Mutating a minibinder against a thioesterase domain-containing protein

The target is a thioesterase domain-containing protein, represented by this sequence: MSTSSFEQLILQCRQNSDFAPLLESIPYARLIGMRCLQLGEDVIFHLPAARDNIGNPTLPALHGGVIAGFMEHAAMLHLLMFMDMPHLPKIIDFSIDYLRAGHFRDTYAQCQVWRQGRRVTNVAISAWQTTRGEPIATARAHFKVDGA

The starting minibinder is: DPNTTVSGTIKLVEKDGEEVYRVVLFRKDKDGVVVEIHYEEDWPAEKKDKIHARPQKLPPELF

Structure prediction before any mutation:
Amino acid sequence: MSTSSFEQLILQCRQNSDFAPLLESIPYARLIGMRCLQLGEDVIFHLPAARDNIGNPTLPALHGGVIAGFMEHAAMLHLLMFMDMPHLPKIIDFSIDYLRAGHFRDTYAQCQVWRQGRRVTNVAISAWQTTRGEPIATARAHFKVDGA
Amino acid sequence: DPNTTVSGTIKLVEKDGEEVYRVVLFRKDKDGVVVEIHYEEDWPAEKKDKIHARPQKLPPELF
Repeated sequence: MSTSSFEQLILQCRQNSDFAPLLESIPYARLIGMRCLQLGEDVIFHLPAARDNIGNPTLPALHGGVIAGFMEHAAMLHLLMFMDMPHLPKIIDFSIDYLRAGHFRDTYAQCQVWRQGRRVTNVAISAWQTTRGEPIATARAHFKVDGA
Repeated sequence: DPNTTVSGTIKLVEKDGEEVYRVVLFRKDKDGVVVEIHYEEDWPAEKKDKIHARPQKLPPELF
């Protein structure tokens, strides 16, 4: 996707208040089945339960790498949705703590931007399944946001 | 061990003039000291994207 087409896609999504086309344009987000729920001036990312995302079939439980990828892409998409970033932010550092097993059920994530610098932005991510106050994982990401 | 946490990191590093993602999965104590490494590899950017969608060498009991 060209830079001009990508910028136009983001503007279209904002005008329509519908970011599904943006998520479909991101290969990893499409592969794991990411969706989003827009709640006024905020967004909640949604990972529907999908068999291909199971890592431990005994529980069953979601693959920990999918949980991490979901949270990392939630952070990137949050920046694209709420900041003027006509190209994808580049992840430079991501850390995650796994707090509870991610069972085979719907998973949600929400992001908070802690610091927006000219070159680097810091995002915190929390993921949960049943209860928002009982996250299955928490993460932090640093993105390079200057296109370099 | 109820006194430790499973954690993961993905860090962009330069290796032999090329950028790769160093992926580590580990267990740490309450002070943040690494007590066990479960996984450590350097991934090219394209491998990182593909691998997140499929089972890896990571032990199933950690997920």

All structures and outcomes here are computed predictions, and none has been checked by experiment.

Q: Where does the binder's Arg54Gln variant stand in predicted binding relative to the baseline, the best design so far and initially the starting one?

A: About level. Arg54, in the binder's helix, only grazes target His63, and glutamine finds no lasting partner. There seems to be little to lose here, and the baseline stays as it is.

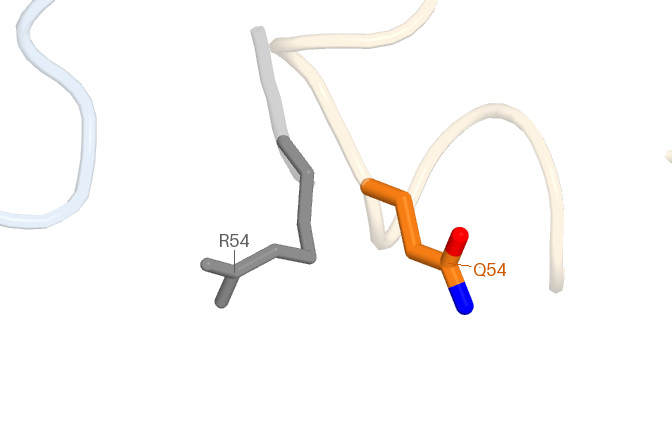
Arg54Gln, with the old side chain gray and the new one orange; target residues, blue in close-ups, are too distant to appear. The close-ups each come from a single predicted structure, whose polar contacts are dashed; the text follows the consensus of the predictions, so the two can differ.

Q: Would Lys11Trp be expected to raise or lower binding?

A: Lower it, most likely by a lot. Lys11, in the binder's first strand, rests against target Asp93, whereas the tryptophan variant cannot be placed reliably on the target. A flexible, positive side chain probably suits this acidic neighbor better than a bulky, neutral ring system.

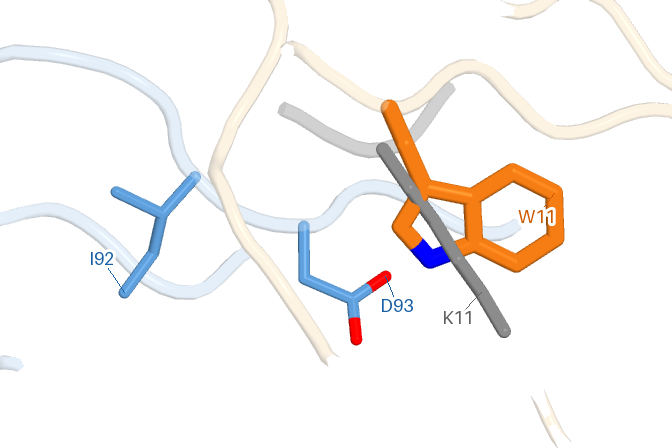
Lys11Trp laid onto the baseline pose, with target Ile92 and Asp93.

Q: Is Leu12Ile predicted to improve binding, or is it a liability?

A: It's a predicted liability. At this first-strand position, both residues lie against target Ile92 and share a backbone hydrogen bond with it, so the contacts do not explain the loss. Isoleucine branches closer to the backbone and may fit less comfortably.

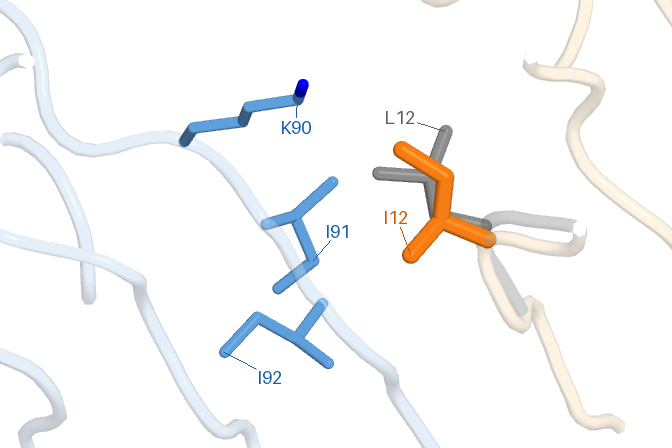
Leu12Ile beside target Lys90, Ile91 and Ile92.

Q: How does Glu19Arg compare with the baseline in predicted binding?

A: It falls behind. Glu19, in the binder's second strand, forms a salt bridge with target Lys90. Arginine holds no steady contact, and the binder shifts. Reversing the charge probably turns an attraction into a repulsion.

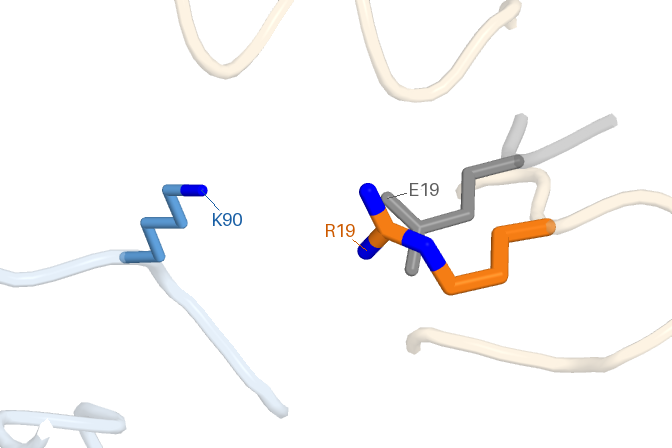
Glu19Arg with target Lys90.

Q: Should Thr9Trp be expected to strengthen or weaken binding?

A: Weaken it, most likely. Tryptophan keeps threonine's contact with target Ser95, but along the same binder strand, Thr5 loses its packing against target Asp97, as does Ile10 against target Phe94. So large a side chain may disturb how the strand sits.

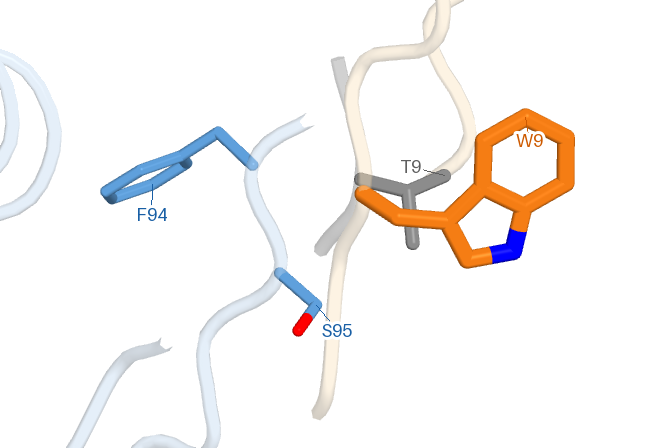
Thr9Trp beside target Phe94 and Ser95.

Q: Does Lys28Asn help or hurt predicted binding?

A: It hurts badly. Lys28 reaches from the binder's second strand to form a salt bridge with target Asp97. With the shorter, uncharged asparagine, no convincing complex emerges, which suggests that this charge pair helps hold the binder in place.

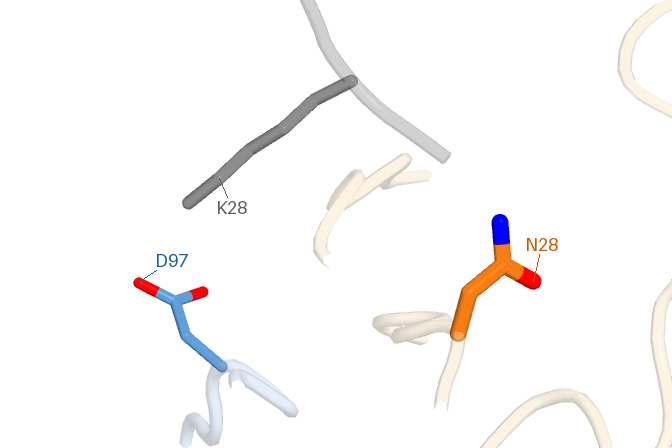
Lys28Asn laid onto the baseline pose, with target Asp97.

Q: Where does Thr9Tyr stand against the baseline in modelled binding?

A: Behind it. Tyrosine still meets target Ser95, but binder Thr5 again loses contact with target Asp97. The echo of the tryptophan variant suggests that the largest rings fit here only at a cost elsewhere on the strand.

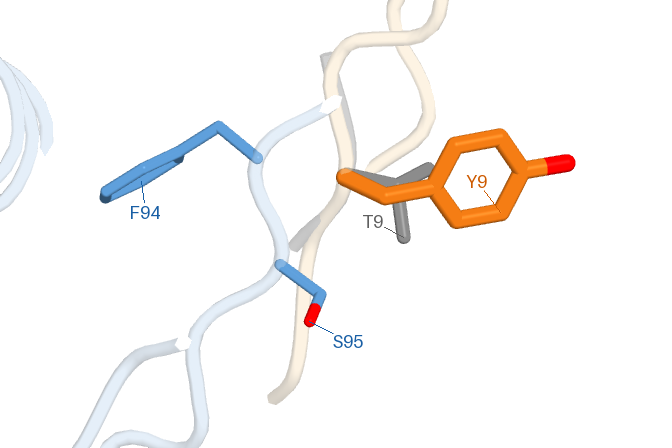
Thr9Tyr beside target Phe94 and Ser95.

Q: Would Ala53Glu be expected to raise or lower binding?

A: Neither; it would likely change little. Ala53, in the binder's helix, brushes target Tyr28. With glutamate the binder shifts, and the new side chain only skims target Met1 and Thr3. One marginal contact seems as good as another, and alanine stays.

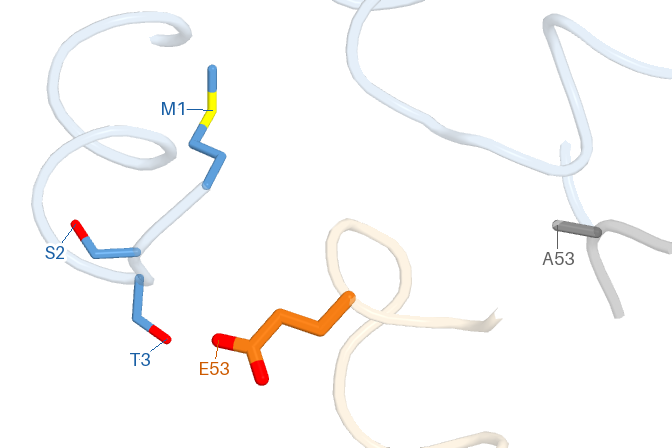
Ala53Glu with target Met1, Ser2 and Thr3, the old binder laid onto the new pose.

Q: Is Ser7Arg a predicted improvement or a liability?

A: A liability. Ser7, in the binder's first strand, hydrogen-bonds to target Asp97. Arginine lies against that aspartate, forms a salt bridge with it and hydrogen-bonds to target Ser95, but binder Thr5 loses its own contact with Asp97. Accommodating the long side chain may cost more than its new bonds repay.

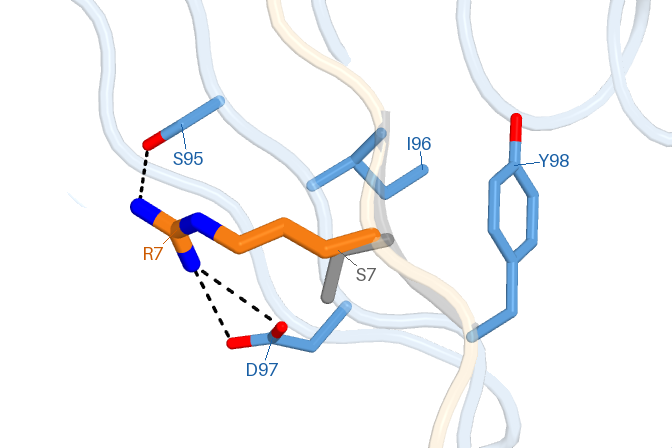
Ser7Arg with target Ser95, Ile96, Asp97 and Tyr98.

Q: Where does Leu12Lys fall relative to the baseline in predicted binding?

A: Far behind. Binder Leu12 nestles against target Ile92 and pairs with its backbone, while the lysine variant has no dependable bound arrangement. Together with the isoleucine result, this suggests that the site needs both a nonpolar side chain and leucine's shape.

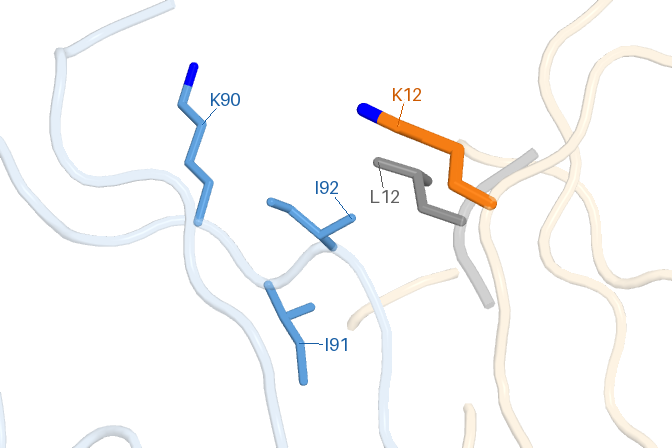
Leu12Lys beside target Lys90, Ile91 and Ile92.

Q: Is Ile10Ala expected to increase or decrease binding?

A: Decrease it, most likely sharply. Ile10, in the binder's first strand, meets target Phe94 through both packing and a backbone hydrogen bond. With alanine, the binder's placement becomes uncertain. Alanine can make the same backbone bond, so the missing hydrophobic bulk is the likelier cause.

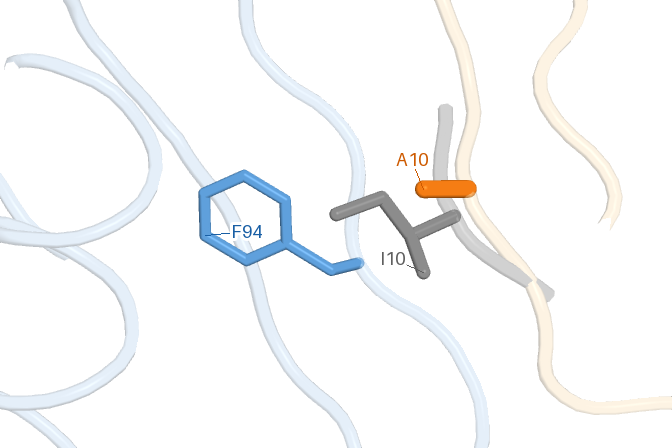
Ile10Ala laid onto the baseline pose, with target Phe94.

Q: Does Tyr21Val improve modelled binding, or is it a liability?

A: It's a liability. Tyr21, in the binder's second strand, leans on target Ile91 and hydrogen-bonds to its backbone. Valine keeps neither interaction, presumably because it lacks both the ring's reach and the hydroxyl group.

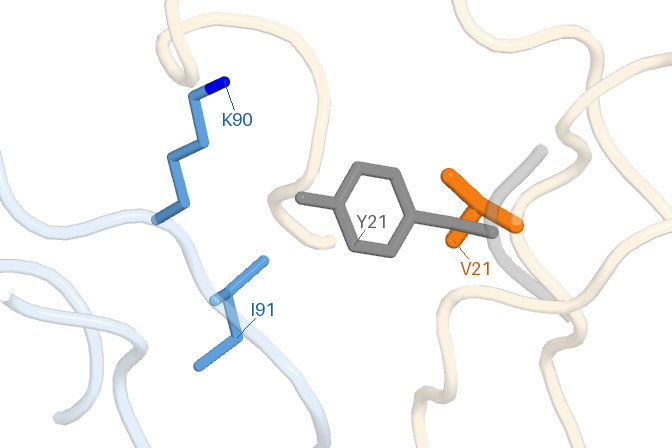
Tyr21Val with target Lys90 and Ile91.

Q: How does Leu25Met compare with the baseline in computed binding?

A: They are roughly even. Leu25, in the binder's second strand, hardly reaches target Tyr98, and methionine makes no persistent contact. Although the binder shifts, this exchange of nonpolar residues appears to matter little, and it is not kept.

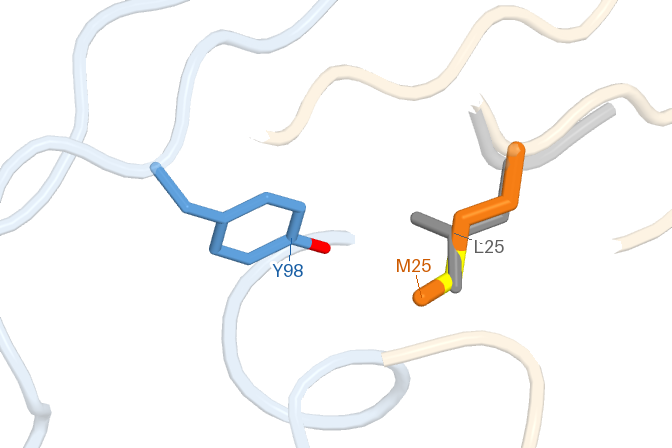
Leu25Met with target Tyr98.

Q: Would Ser7Tyr be expected to raise or lower binding?

A: Lower it, most likely severely. Binder Ser7 hydrogen-bonds to target Asp97, but the tyrosine variant yields no trustworthy complex. With arginine also losing ground, the position seems to favor a small residue, and a rigid ring may be harder to accommodate than a flexible chain.

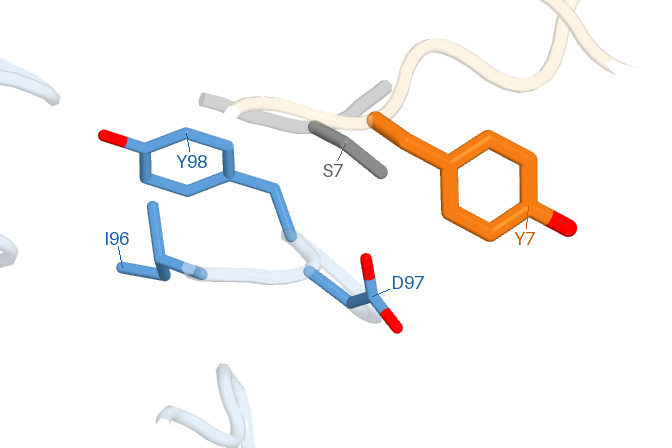
Ser7Tyr laid onto the baseline pose, with target Ile96, Asp97 and Tyr98.

Q: Does Arg54Leu help or hurt predicted binding?

A: Neither; it's about neutral. The binder's faint contact with target His63 disappears, and leucine gains no stable replacement. As with glutamine, the helix position appears to contribute little, and the baseline remains the starting design.

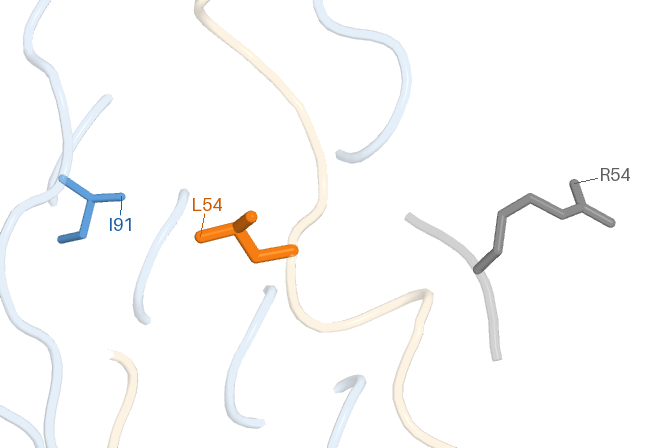
Arg54Leu with target Ile91, the old binder laid onto the new pose.

Q: Where does Gly8Leu stand relative to the baseline in predicted binding?

A: Ahead of it. Gly8, in the binder's first strand, shares a backbone hydrogen bond with target Ile96 but has no side chain to offer. Leucine preserves the bond and also presses against Ile96, probably burying nonpolar surface that glycine leaves uncovered. This variant becomes the baseline.

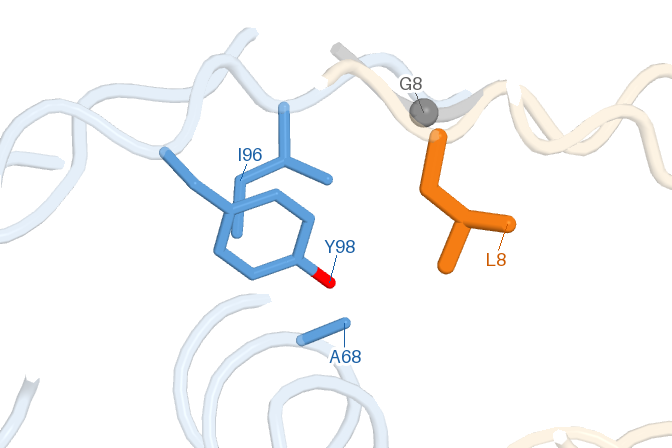
Gly8Leu with target Ala68, Ile96 and Tyr98.

Q: Should Gln56Met be expected to strengthen or weaken binding?

A: Neither, most likely. Glutamine and methionine both lack a lasting target contact at this helix position. Elsewhere, binder His52 gains a hydrogen bond to target Glu72, and binder Arg54 gains one to the backbone of target Asp52. Binder Phe63 picks up target Asn56 but lets go of Tyr98. These changes bring no clear net benefit, so Gln56 stays.

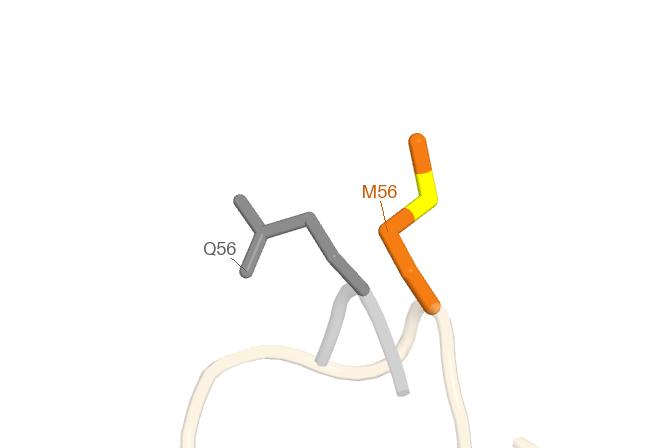
Gln56Met, with no target residue near enough to be drawn.

Q: Is Pro55Leu predicted to improve binding, or is it a liability?

A: It's predicted to improve binding greatly. Pro55, in the binder's helix, sits against target His63, while leucine only grazes His63 and Gly65. The gains appear nearby: binder His52 hydrogen-bonds to target Glu72, and binder Gln56 hydrogen-bonds to target Tyr28 and, through its backbone, to target His63. Proline restricts the backbone and lacks the amide hydrogen a helix uses, so replacing it may let these neighbors settle against the target. The mutation joins Gly8Leu in the baseline.

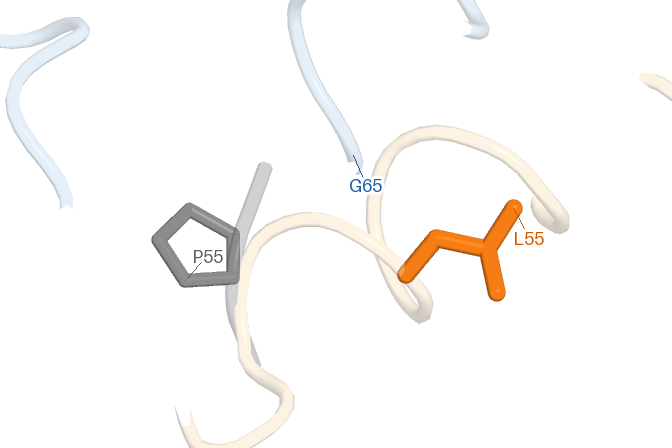
Pro55Leu with target Gly65, the old binder laid onto the new pose.

Q: How does Thr9His compare with the baseline in modelled binding?

A: It is about level. Histidine rests against target Ser95 just as threonine does. Its smaller ring may spare the binder's strand the disturbance seen with tryptophan and tyrosine, though those variants come from an earlier baseline. Thr9 is retained.

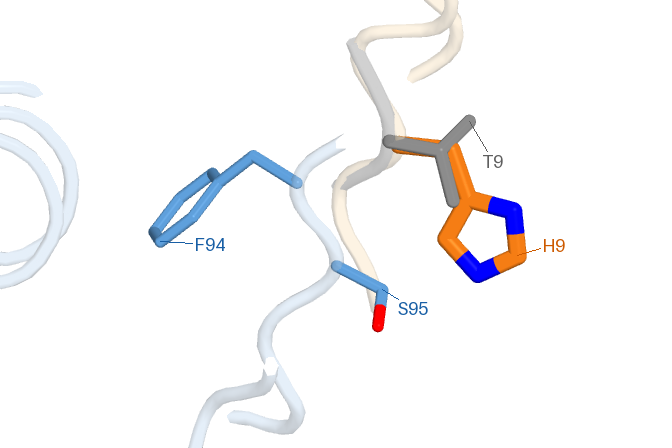
Thr9His beside target Phe94 and Ser95.

The best design overall carries Gly8Leu and Pro55Leu, has a confidently modelled interface, and is predicted to bind far better than the start: DPNTTVSLTIKLVEKDGEEVYRVVLFRKDKDGVVVEIHYEEDWPAEKKDKIHARLQKLPPELF

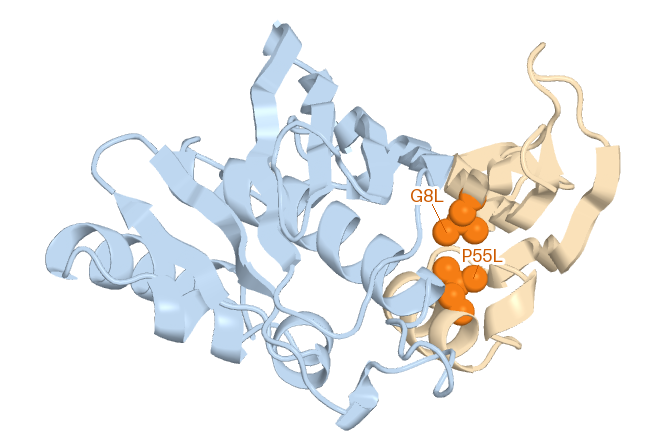
The final complex, with the target pale blue, the binder pale orange, and the Gly8Leu and Pro55Leu side chains as orange spheres.

The predictions favor a binder whose first strand pairs with the target's strand from Ile92 to Tyr98. Binder Val6, Leu8, Ile10 and Leu12 meet target Tyr98, Ile96, Phe94 and Ile92 respectively, each combining backbone hydrogen bonding with nonpolar packing. Substantial hydrophobic side chains are favored at binder positions 8 and 10, and leucine is preferred to isoleucine or lysine at 12. Between them, the models favor a small hydrogen-bonding residue at 7, a modestly sized one at 9, and lysine at 11 beside target Asp93. The very bulky replacements tried at these three positions are best avoided.

On the binder's second strand, the predictions favor keeping the charges of Glu19 and Lys28, opposite target Lys90 and Asp97, along with the ring and hydroxyl of Tyr21 at target Ile91. Binder positions 25, 53 and 54 seem indifferent to the mutations tried. In the helix, Lys48 forms a salt bridge with target Glu72, though no variant tests its importance. Leucine is strongly favored over proline at binder position 55, apparently because it lets His52 and Gln56 engage the target around Tyr28, His63 and Glu72.